# An antibody Fv against a Chloroflexota acyl carrier protein

The target was an acyl carrier protein from Chloroflexota, a member of a family of small helical proteins that carry growing acyl chains during biosynthesis. Its site combined an exposed helix face with the loops and helices beside it. All structures and binding outcomes described here were computational predictions, and none came from an assay.

Target sequence: METIEKLQKILQDVFDDETLVIDEHTSAEDIAEWDSFSHIHLCAAVEKEFGIRMTTEQAIRVKSIQDFLRIIEENHSGTL

Starting Fv: VH: EVQLVESGGGLVQPGGSLRLSCVASGLEPGIAAMSWVRQAPGKGLEWVSAIDDFTGRIYYSDSVKGRFTISRDSSMNTLYLQMDSLRVEDTAVYFCARFYFYYDSSSETITSFIDYWGQGTLVTVSS VL: QSVVTQPPSVSAAPGQKVTISCSGGSFGEPWITVSWYQQLPGTAPKLLIYDNSKRASGIPDRFSGSKSGTSATLDITGLQTGDEADYYCGTADGSTNALVFGGGTKLTVL

In silico complex, binder last:
């Protein structure tokens, strides 16, 4: 399963909306339910799914799917 | 040291207006929302409004929608609550509060709580 | 709006233990945590417990919290007359993006 397909599943679960469709440009501005609370939930779900750790600084800066993709790639190429 | 200091409370007639301020200092960065919580005499805590620091989105309880406006200055150190069309039911102590969110990796839980409260400012709506 | 339920009052003598309960529909979600606040008469609320069971800085260990299933508890042991206060549980309601408190529990120390 492609990384973006895994992220779509995560967002669908967090927002309880199995019809939600994303692309790399999808951001917090596009999803009304994406706020501080759900954002922390998304970050935790991403950490669990991809086996990574996000710093507080990274969590504050991530606002789009593209940002998540970049952090996932950086953690797998530089940390592991 | 963290401080949240409210001001602007007072006596106002029904239908009147009042603007509350909350000056914050010493807050550490994080995923948070700044909020107003009120407490009518002898009653429990009631959330009124919040502004999400992450998205800038604004939320109101149904009891104040259309009458109250939350805002903050560009430095994000002062929170405001503009209260219009005031009713007797709006009589309360109004607290400035910070709602903090973080993921606790050791417990694998999302932690959310109010970590700081102001001392409150009293609003009395009476004819 | 989610409803968070607390008993309206509890009482016990100095030195005894009390348990204050808190229940809510969203508490069953593992990512939702409970916090507890003490409000002494005439003062602002103060954080006691966060993340279900972690004590805020300066809170003595005779205050403890837990969460199981759809319920949470605050236990206070070695009661002192200075513990007489209103106690609130609360959490963010992710379904409505609102801050939700229980109705509060008045603790009387007799």
């Amino acid at each position: 399963m492609e990384t973006i397909e895994k992220l779509q599943k995560i967002l669908q679960d967090v927002f309880d909306d199995e019809t939600l469709v994303i692309d790399e440009h999808t951001s917090a501005e596009d999803i009304a339910e994406w706020d501080s609370f759900s954002h922390i939930h998304l970050c935790a779900a991403v950490e669990k799914e991809f086996g990574i750790r996000m710093t507080t600084e990274q969590a504050i800066r991530v606002k789009s799917i593209q940002d998540f993709l970049r952090i996932i790639e950086e953690n797998h190429s530089g940390t592991l | 040291e963290v401080q949240l200091v409210e001001s602007g409370g007072g006596l106002v007639q029904p239908g009147g207006s009042l603007r509350l301020s909350c000056v914050a200092s010493g807050l550490e960065p994080g995923i948070a929302a700044m909020s107003w919580v009120r407490q009518a005499p002898g009653k429990g805590l009631e959330w009124v409004s919040a502004i999400d620091d992450f998205t800038g989105r604004i939320y109101y309880s149904d009891s104040v929608k259309g009458r109250f406006t939350i805002s903050r200055d560009s430095s994000m150190n002062t929170l405001y609550l503009q209260m219009d069309s005031l009713r007797v039911e709006d009589t309360a102590v109004y607290f400035c509060a910070r709602f903090y969110f973080y993921y606790d990796s050791s417990s694998e839980t999302i932690t959310s709580f109010i970590d700081y409260w102001g001392q409150g400012t009293l609003v009395t709506v009476s004819s | 709006q989610s409803v968070v339920t607390q008993p309206p009052s509890v009482s016990a003598a100095p030195g005894q233990k009390v348990t204050i309960s808190c229940s809510g529909g969203s508490f069953g979600e593992p990512w939702i945590t409970v916090s507890w606040y003490q409000q002494l008469p005439g003062t602002a609320p103060k954080l006691l417990i966060y993340d279900n069971s972690k004590r805020a800085s300066g809170i003595p260990d005779r205050f403890s919290g837990s969460k199981s299933g759809t319920s949470a508890t605050l236990d206070i042991t070695g009661l002192q007359t200075g513990d007489e206060a209103d106690y609130y549980c609360g959490t963010a309601d992710g379904s409505t993006n609102a801050l939700v408190f229980g109705g509060g529990t008045k603790l009387t120390v007799l």

Numbering runs sequentially along each chain and follows no antibody scheme. Binder residues carry the prefix VH or VL, and residues without a prefix belong to the target.

In the starting model, CDR-H2 lay along the stretch from A28 to S36, with VH R57 hydrogen bonding to its backbone. CDR-H3 covered the helix face bearing F37, I40, H41 and A44. CDR-H1 reached toward I60, and CDR-L1 met F37. Each step was compared with the parent sequence, meaning the best design up to that point.

## Around D35 and S36

Step 1 combined VH D52S and VH S112W. The aspartate, in CDR-H2, rested against S36 and hydrogen bonded to both its side chain and its backbone, despite lying near the similarly charged D35. The CDR-H3 serine only grazed F37. Predicted binding was weaker, and the starting sequence remained the parent. The variant could not be placed reliably, so its contacts were unknown. A shorter serine may have failed to hold S36, or the tryptophan may have been too bulky.

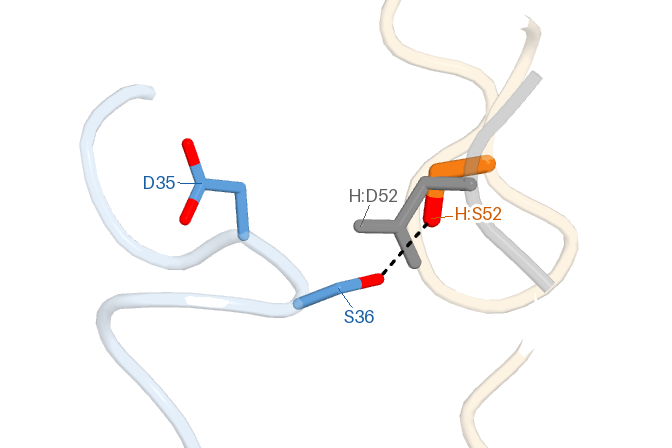
VH D52S is shown beside D35 and S36, with the old side chain in gray, the new one in orange and target residues in blue. Here and below, any dashes link polar atoms that lie close in one sampled model; a bond that most other predictions lack is treated as absent in the text.

VH D52S appeared again in step 2, with VH Y59L and VH Y103H. Besides the aspartate that held S36, this replaced a CDR-H2 tyrosine brushing D35 and a CDR-H3 tyrosine lying against A44. Computed binding went down, and the set was dropped. Again no dependable pose emerged. The shared substitution suggested that the bonds to S36 were worth more than relief from repulsion by D35, although neither step tested it alone.

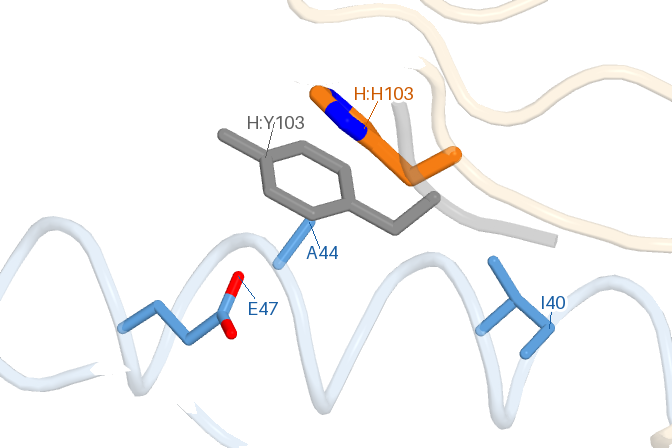
VH Y103H is shown near I40, A44 and E47, with the variant laid onto the earlier design's pose.

## Along the helix face and its edges

Step 3 paired VH G30V, at a CDR-H1 glycine that skimmed I60, with VH S105D, at a CDR-H3 serine with no lasting target contact. The pair was predicted to be tolerated but brought no gain, so the parent sequence stayed. The valine made only glancing contact with T56 and I60, while the aspartate came near the negative charge of E47. Either both effects were small or they offset each other.

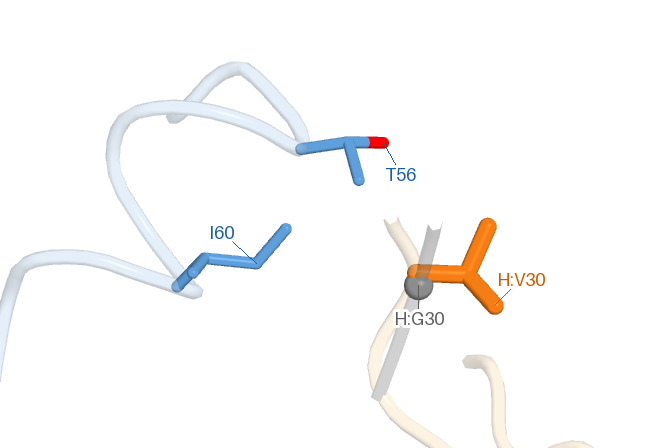
VH G30V is shown with T56 and I60.

In step 4, VH S112H replaced the serine at the edge of F37, and VL N97D replaced a CDR-L3 asparagine in faint contact with D35. The modelled interface deteriorated, and neither was kept. With no trustworthy pose, the cause was uncertain. An added acid near D35 could have been repelled, and histidine, like tryptophan before it, may have crowded VH position 112.

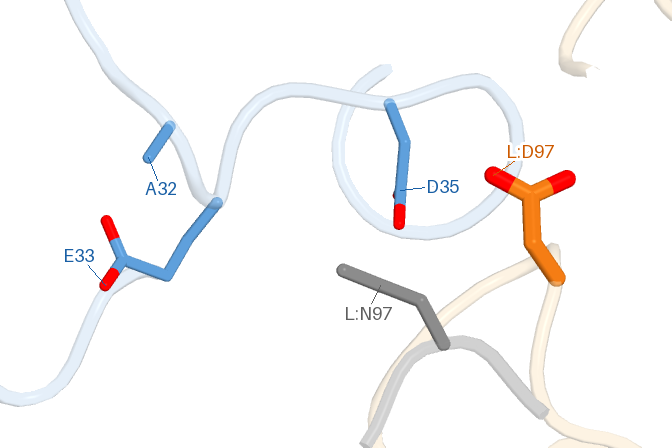
VL N97D is shown near A32, E33 and D35 of the target.

Step 5 introduced VH A32K, VH I110L and VL I32V. The CDR-H1 alanine had lightly touched S36, the CDR-H3 isoleucine had sat against I40 and H41, and the CDR-L1 isoleucine had leaned on F37. Predicted affinity was essentially unchanged, leaving the parent sequence in place. The lysine still only grazed S36. The leucine kept I40 and H41 and added F37, whereas the shorter valine lost steady contact with the target. One hydrophobic contact with F37 may have compensated for another.

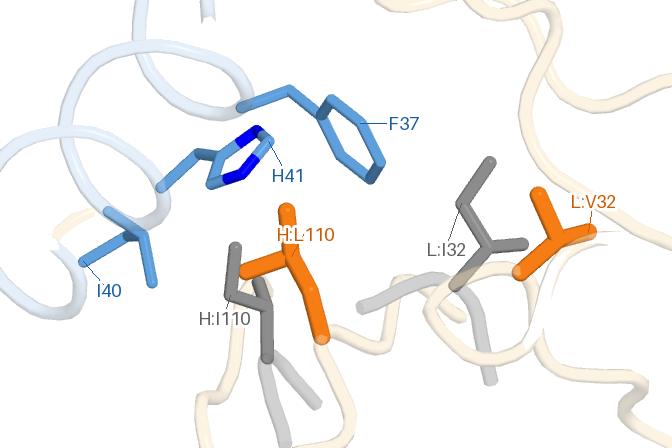
VH I110L and VL I32V are shown with F37, I40 and H41.

Step 6 tested VH Y103L alone, at the tyrosine covering A44. Computed binding held level, and the substitution was not adopted. Leucine lay against both A44 and E47. Neither the aromatic ring nor the hydroxyl therefore seemed essential, provided a sizeable nonpolar side chain covered the small alanine.

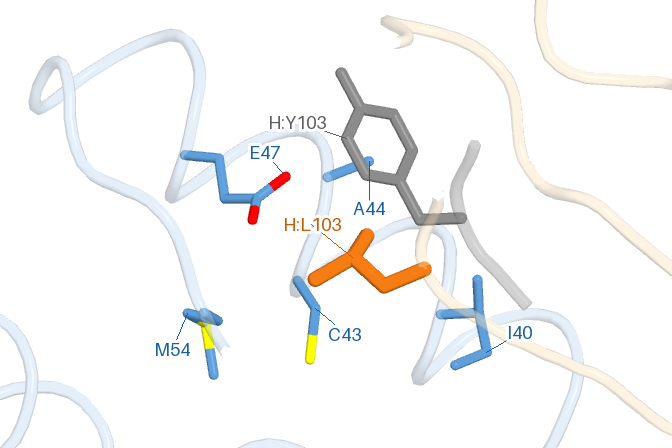
VH Y103L is shown with nearby target residues, including I40, A44 and E47.

## From A28 to F37

Step 7 made the single substitution VH T55Q, where the CDR-H2 threonine had marginal contact with A28, W34 and D35. Predicted binding was stronger, and this variant became the parent sequence. The glutamine settled against A28 and hydrogen bonded to its backbone, probably because its longer side chain could reach where threonine could not. Nearby, VH F54 gained contact with W34 and D35, while VH R57 lost its bond to the W34 backbone.

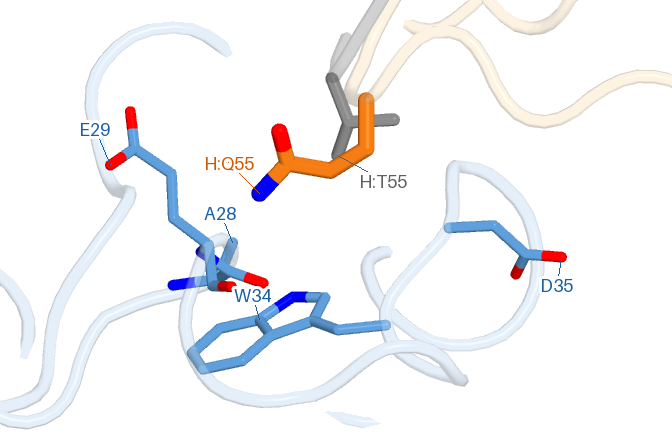
VH T55Q is shown with A28, E29, W34 and D35.

Step 8 combined VH A32S, the reversion VH Q55T and VL A92Y. In the parent sequence, the VH alanine formed a backbone hydrogen bond with S36, the glutamine held A28, and the CDR-L3 alanine had no steady partner on the target. Predicted affinity increased, and all three changes were carried forward.

The new tyrosine hydrogen bonded to D35 and lay against F37, a combination suited to a polar hydroxyl on an aromatic ring. The serine only brushed S36, and the threonine returned to its loose contacts. VH R57 gained backbone bonds to the target's A28, I31 and W34, while VH F54 lost contact with W34, D35 and S36. The tyrosine was the most plausible source of the gain, but it was not isolated.

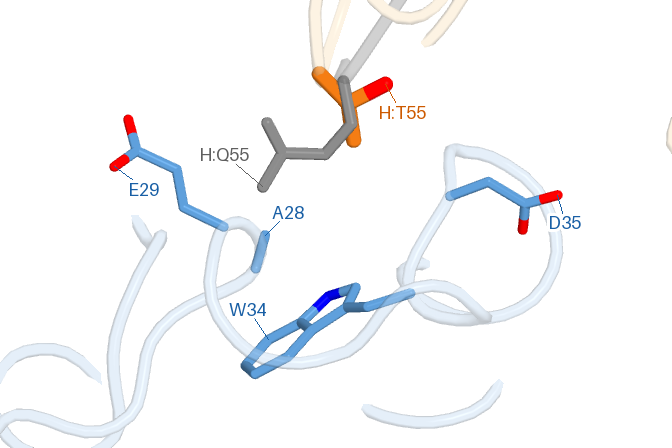
VH Q55T is shown with A28, E29, W34 and D35.

Step 9 brought together VH D52G, VH F101L and VH Y103K. These replaced the aspartate bonded to S36, a CDR-H3 phenylalanine resting on S36 and F37, and the tyrosine over A44. Computed binding went down sharply, and the parent sequence was retained. No credible pose was found. Disturbing two partners of S36 while putting a charge over A44 could have removed too much support at once.

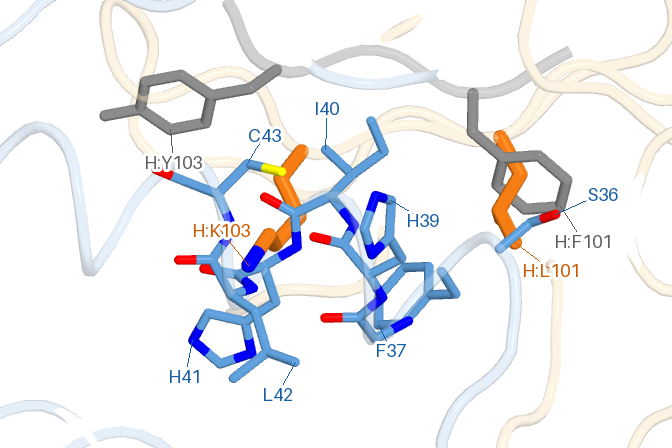
VH Y103K and VH F101L are shown along the target from S36 to C43, with the variant laid onto the earlier design's pose.

In step 10, VH S32A reverted the serine that brushed S36, and VL Y92L replaced the tyrosine engaging D35 and F37. The pair was predicted to be damaging and was discarded. The alanine made a backbone bond with S36. Leucine kept the F37 contact but could not hydrogen bond to D35, which bonded to VH Y59 instead. VL W31 also lost contact with H41, and VL I32 with F37. This fitted a role for the tyrosine beyond hydrophobic bulk, though the reversion could have contributed.

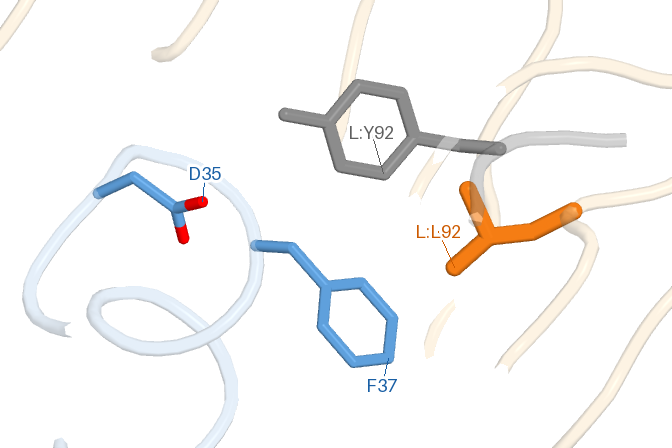
VL Y92L is shown with D35 and F37.

## The heavy-chain loops from H39 to K63

Step 11 comprised VH F54E, VH F101Y and VH I110L. The first phenylalanine had lain against H39 and K63, the second against S36 and F37, and the isoleucine against F37, I40 and H41. Predicted binding was much weaker, so none was kept. The pose was too uncertain to interpret. Since VH I110L had been part of a neutral set in step 5, suspicion fell more on the two phenylalanine substitutions, each of which put a polar group into a packing position.

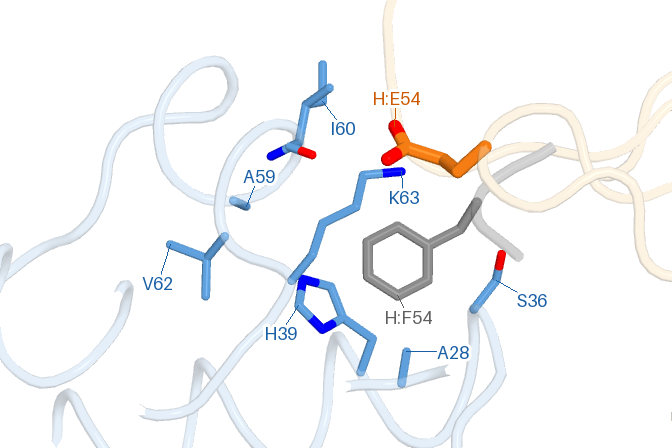
VH F54E is shown near S36, H39, I60 and K63, with the variant laid onto the earlier design's pose.

Step 12 changed two CDR-H3 residues that had no steady target contact, through VH F99L and VH T111V. The modelled interface improved greatly, and the variant became the parent sequence. Neither new side chain engaged the target. Elsewhere, VH E108 formed a salt bridge with K48 and VL N97 hydrogen bonded to D35, while VL W31 lost contact with H41. The substitutions may have altered how CDR-H3 was supported, letting other residues reach their partners. Their separate contributions were unknown.

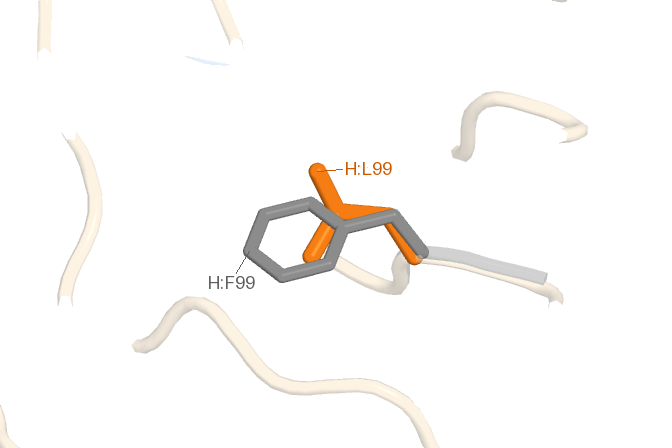
VH F99L is shown, with no target residue close enough to be drawn.

Step 13 joined VH G30Y, VH Y103A and VH S105E. The glycine had skimmed T56 and I60, the tyrosine had covered A44, and the serine had grazed R53. Predicted affinity decreased steeply, and the parent sequence stood. The new tyrosine lay against T56, but the alanine scarcely reached I40 and A44, and the glutamate approached E47. Added contacts from VH D52 to D35, VH F54 to S36 and VL W31 to H41 did not compensate. Uncovering A44 was a plausible cost. Repulsion may have added to it, although an aspartate near E47 had been tolerated in step 3.

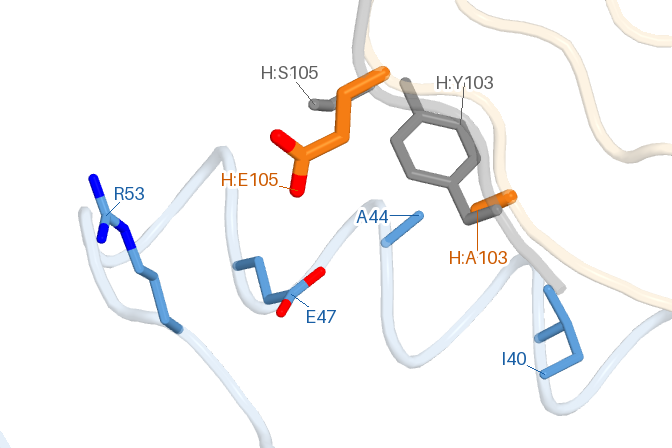
VH Y103A and VH S105E are shown with I40, A44, E47 and R53.

In step 14, VH I31L replaced an isoleucine nestled among S36, H39, I40 and I60. VH F54M replaced the phenylalanine that lay against H39 and K63 and made a backbone bond with K63. Computed binding went down, and the pair was rejected.

The leucine lost I60, and the methionine contacted D35, S36 and H39 but let go of K63. VL Y92 lost its bond to D35, and VL I32 its contact with F37. In exchange, VH D52 and VH Y59 engaged D35, and VH Y103 touched E47. Both replacements were hydrophobic, so side-chain shape probably mattered on this side of the site.

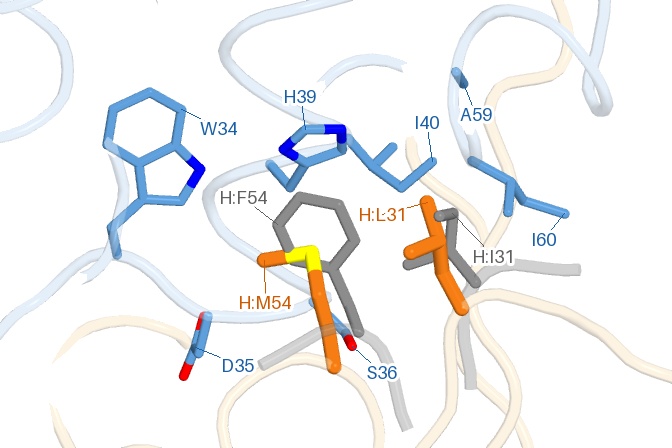
VH F54M and VH I31L are shown with nearby target residues, including D35, S36, H39, I40 and I60.

## The flanks at F37 and I60

Step 15 paired VH I58T, at a CDR-H2 residue without steady target contact, with VL W31Y, at a CDR-L1 tryptophan that by then only brushed F37. Predicted binding was about the same, and the parent sequence did not change. The threonine stayed clear of the target. The tyrosine sat more firmly against F37, with no evident benefit.

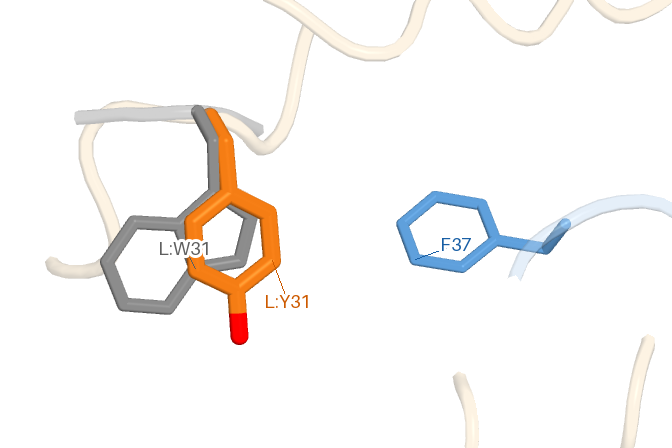
VL W31Y is shown beside F37.

Step 16 tested VH G30E alone, at the glycine bordering T56 and I60. The substitution was predicted to be damaging and was not retained. Glutamate made the same faint contacts, so these did not explain the loss. Because valine had been tolerated here in step 3, an unpartnered charge beside nonpolar I60 seemed a likelier cause than simply losing glycine.

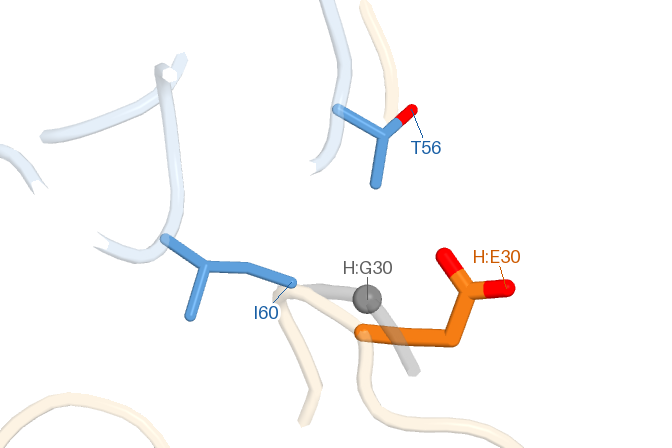
VH G30E is shown with T56 and I60.

Step 17 applied VL W31Y by itself to the tryptophan at the edge of F37. Predicted affinity neither rose nor fell appreciably, and the tryptophan stayed. Tyrosine again lay against F37. The two aromatics appeared interchangeable, which implied that VH I58T had also mattered little in step 15.

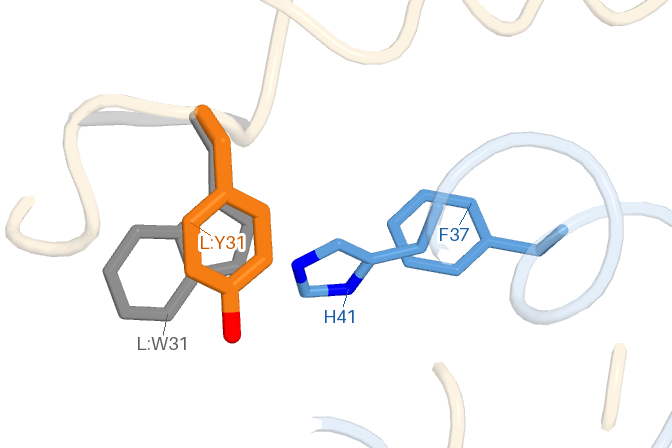
VL W31Y is shown with F37 and H41.

Step 18 combined VH S32A, VH I110V and VL Y92P. The serine made a backbone bond with S36, the isoleucine covered F37, I40 and H41, and the tyrosine engaged D35 and F37. The modelled interface deteriorated severely, and the set was dropped.

Alanine and valine kept their predecessors' contacts. Proline still touched F37 but made no bond to D35, and VL N97 lost its own bond while remaining against that residue. VL W31 regained H41. Loss of hydrogen bonding to D35 was a likely cause, perhaps worsened by proline constraining CDR-L3 or valine filling less space.

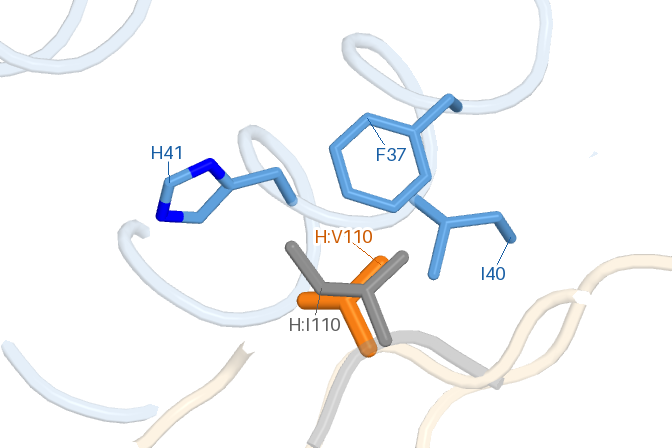
VH I110V is shown with F37, I40 and H41.

## The whole interface

The best design was the one from step 12, carrying VH A32S, VH F99L, VH T111V and VL A92Y. Its predicted binding was much stronger than that of the starting Fv, and its interface was modelled with confidence.

Final Fv: VH: EVQLVESGGGLVQPGGSLRLSCVASGLEPGISAMSWVRQAPGKGLEWVSAIDDFTGRIYYSDSVKGRFTISRDSSMNTLYLQMDSLRVEDTAVYFCARLYFYYDSSSETIVSFIDYWGQGTLVTVSS VL: QSVVTQPPSVSAAPGQKVTISCSGGSFGEPWITVSWYQQLPGTAPKLLIYDNSKRASGIPDRFSGSKSGTSATLDITGLQTGDEADYYCGTYDGSTNALVFGGGTKLTVL

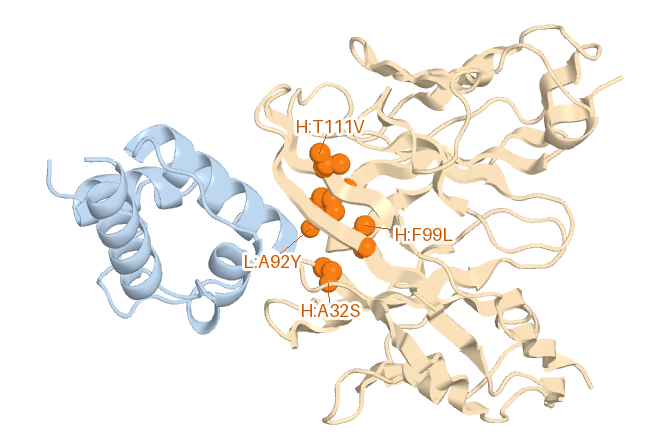
The whole final complex is shown with the target in pale blue, the binder in pale orange and side chains that differ from the start as orange spheres.

The predictions favored hydrogen bonding around D35 and S36. VH D52 and the backbone at VH S32 held S36, while the neutral donors VL Y92 and VL N97 served D35. VH R57 bound the target backbone from A28 to W34. Glutamine at VH 55 also helped when tested alone, though it was not tried alongside the later gains.

Next to these polar contacts, the predictions favored well-fitted hydrophobic side chains: VH I31 against I40 and I60, VH F54 against H39 and K63, and VH F101 with VH I110 over the F37 face. Tyrosine or leucine suited VH 103 over A44, and either tryptophan or tyrosine suited VL 31. Behind the contact surface, VH L99 and VH V111 together accompanied a large predicted gain and a salt bridge from VH E108 to K48.

The clearest substitution to avoid was glutamate at VH 30. The predictions also disfavored designs that replaced VH D52, VH F54, VH F101 or VL Y92, put a ring at VH 112 or an acid at VL 97, or placed alanine, histidine or lysine at VH 103. Those warnings were less certain, because each came from substitutions made in combination.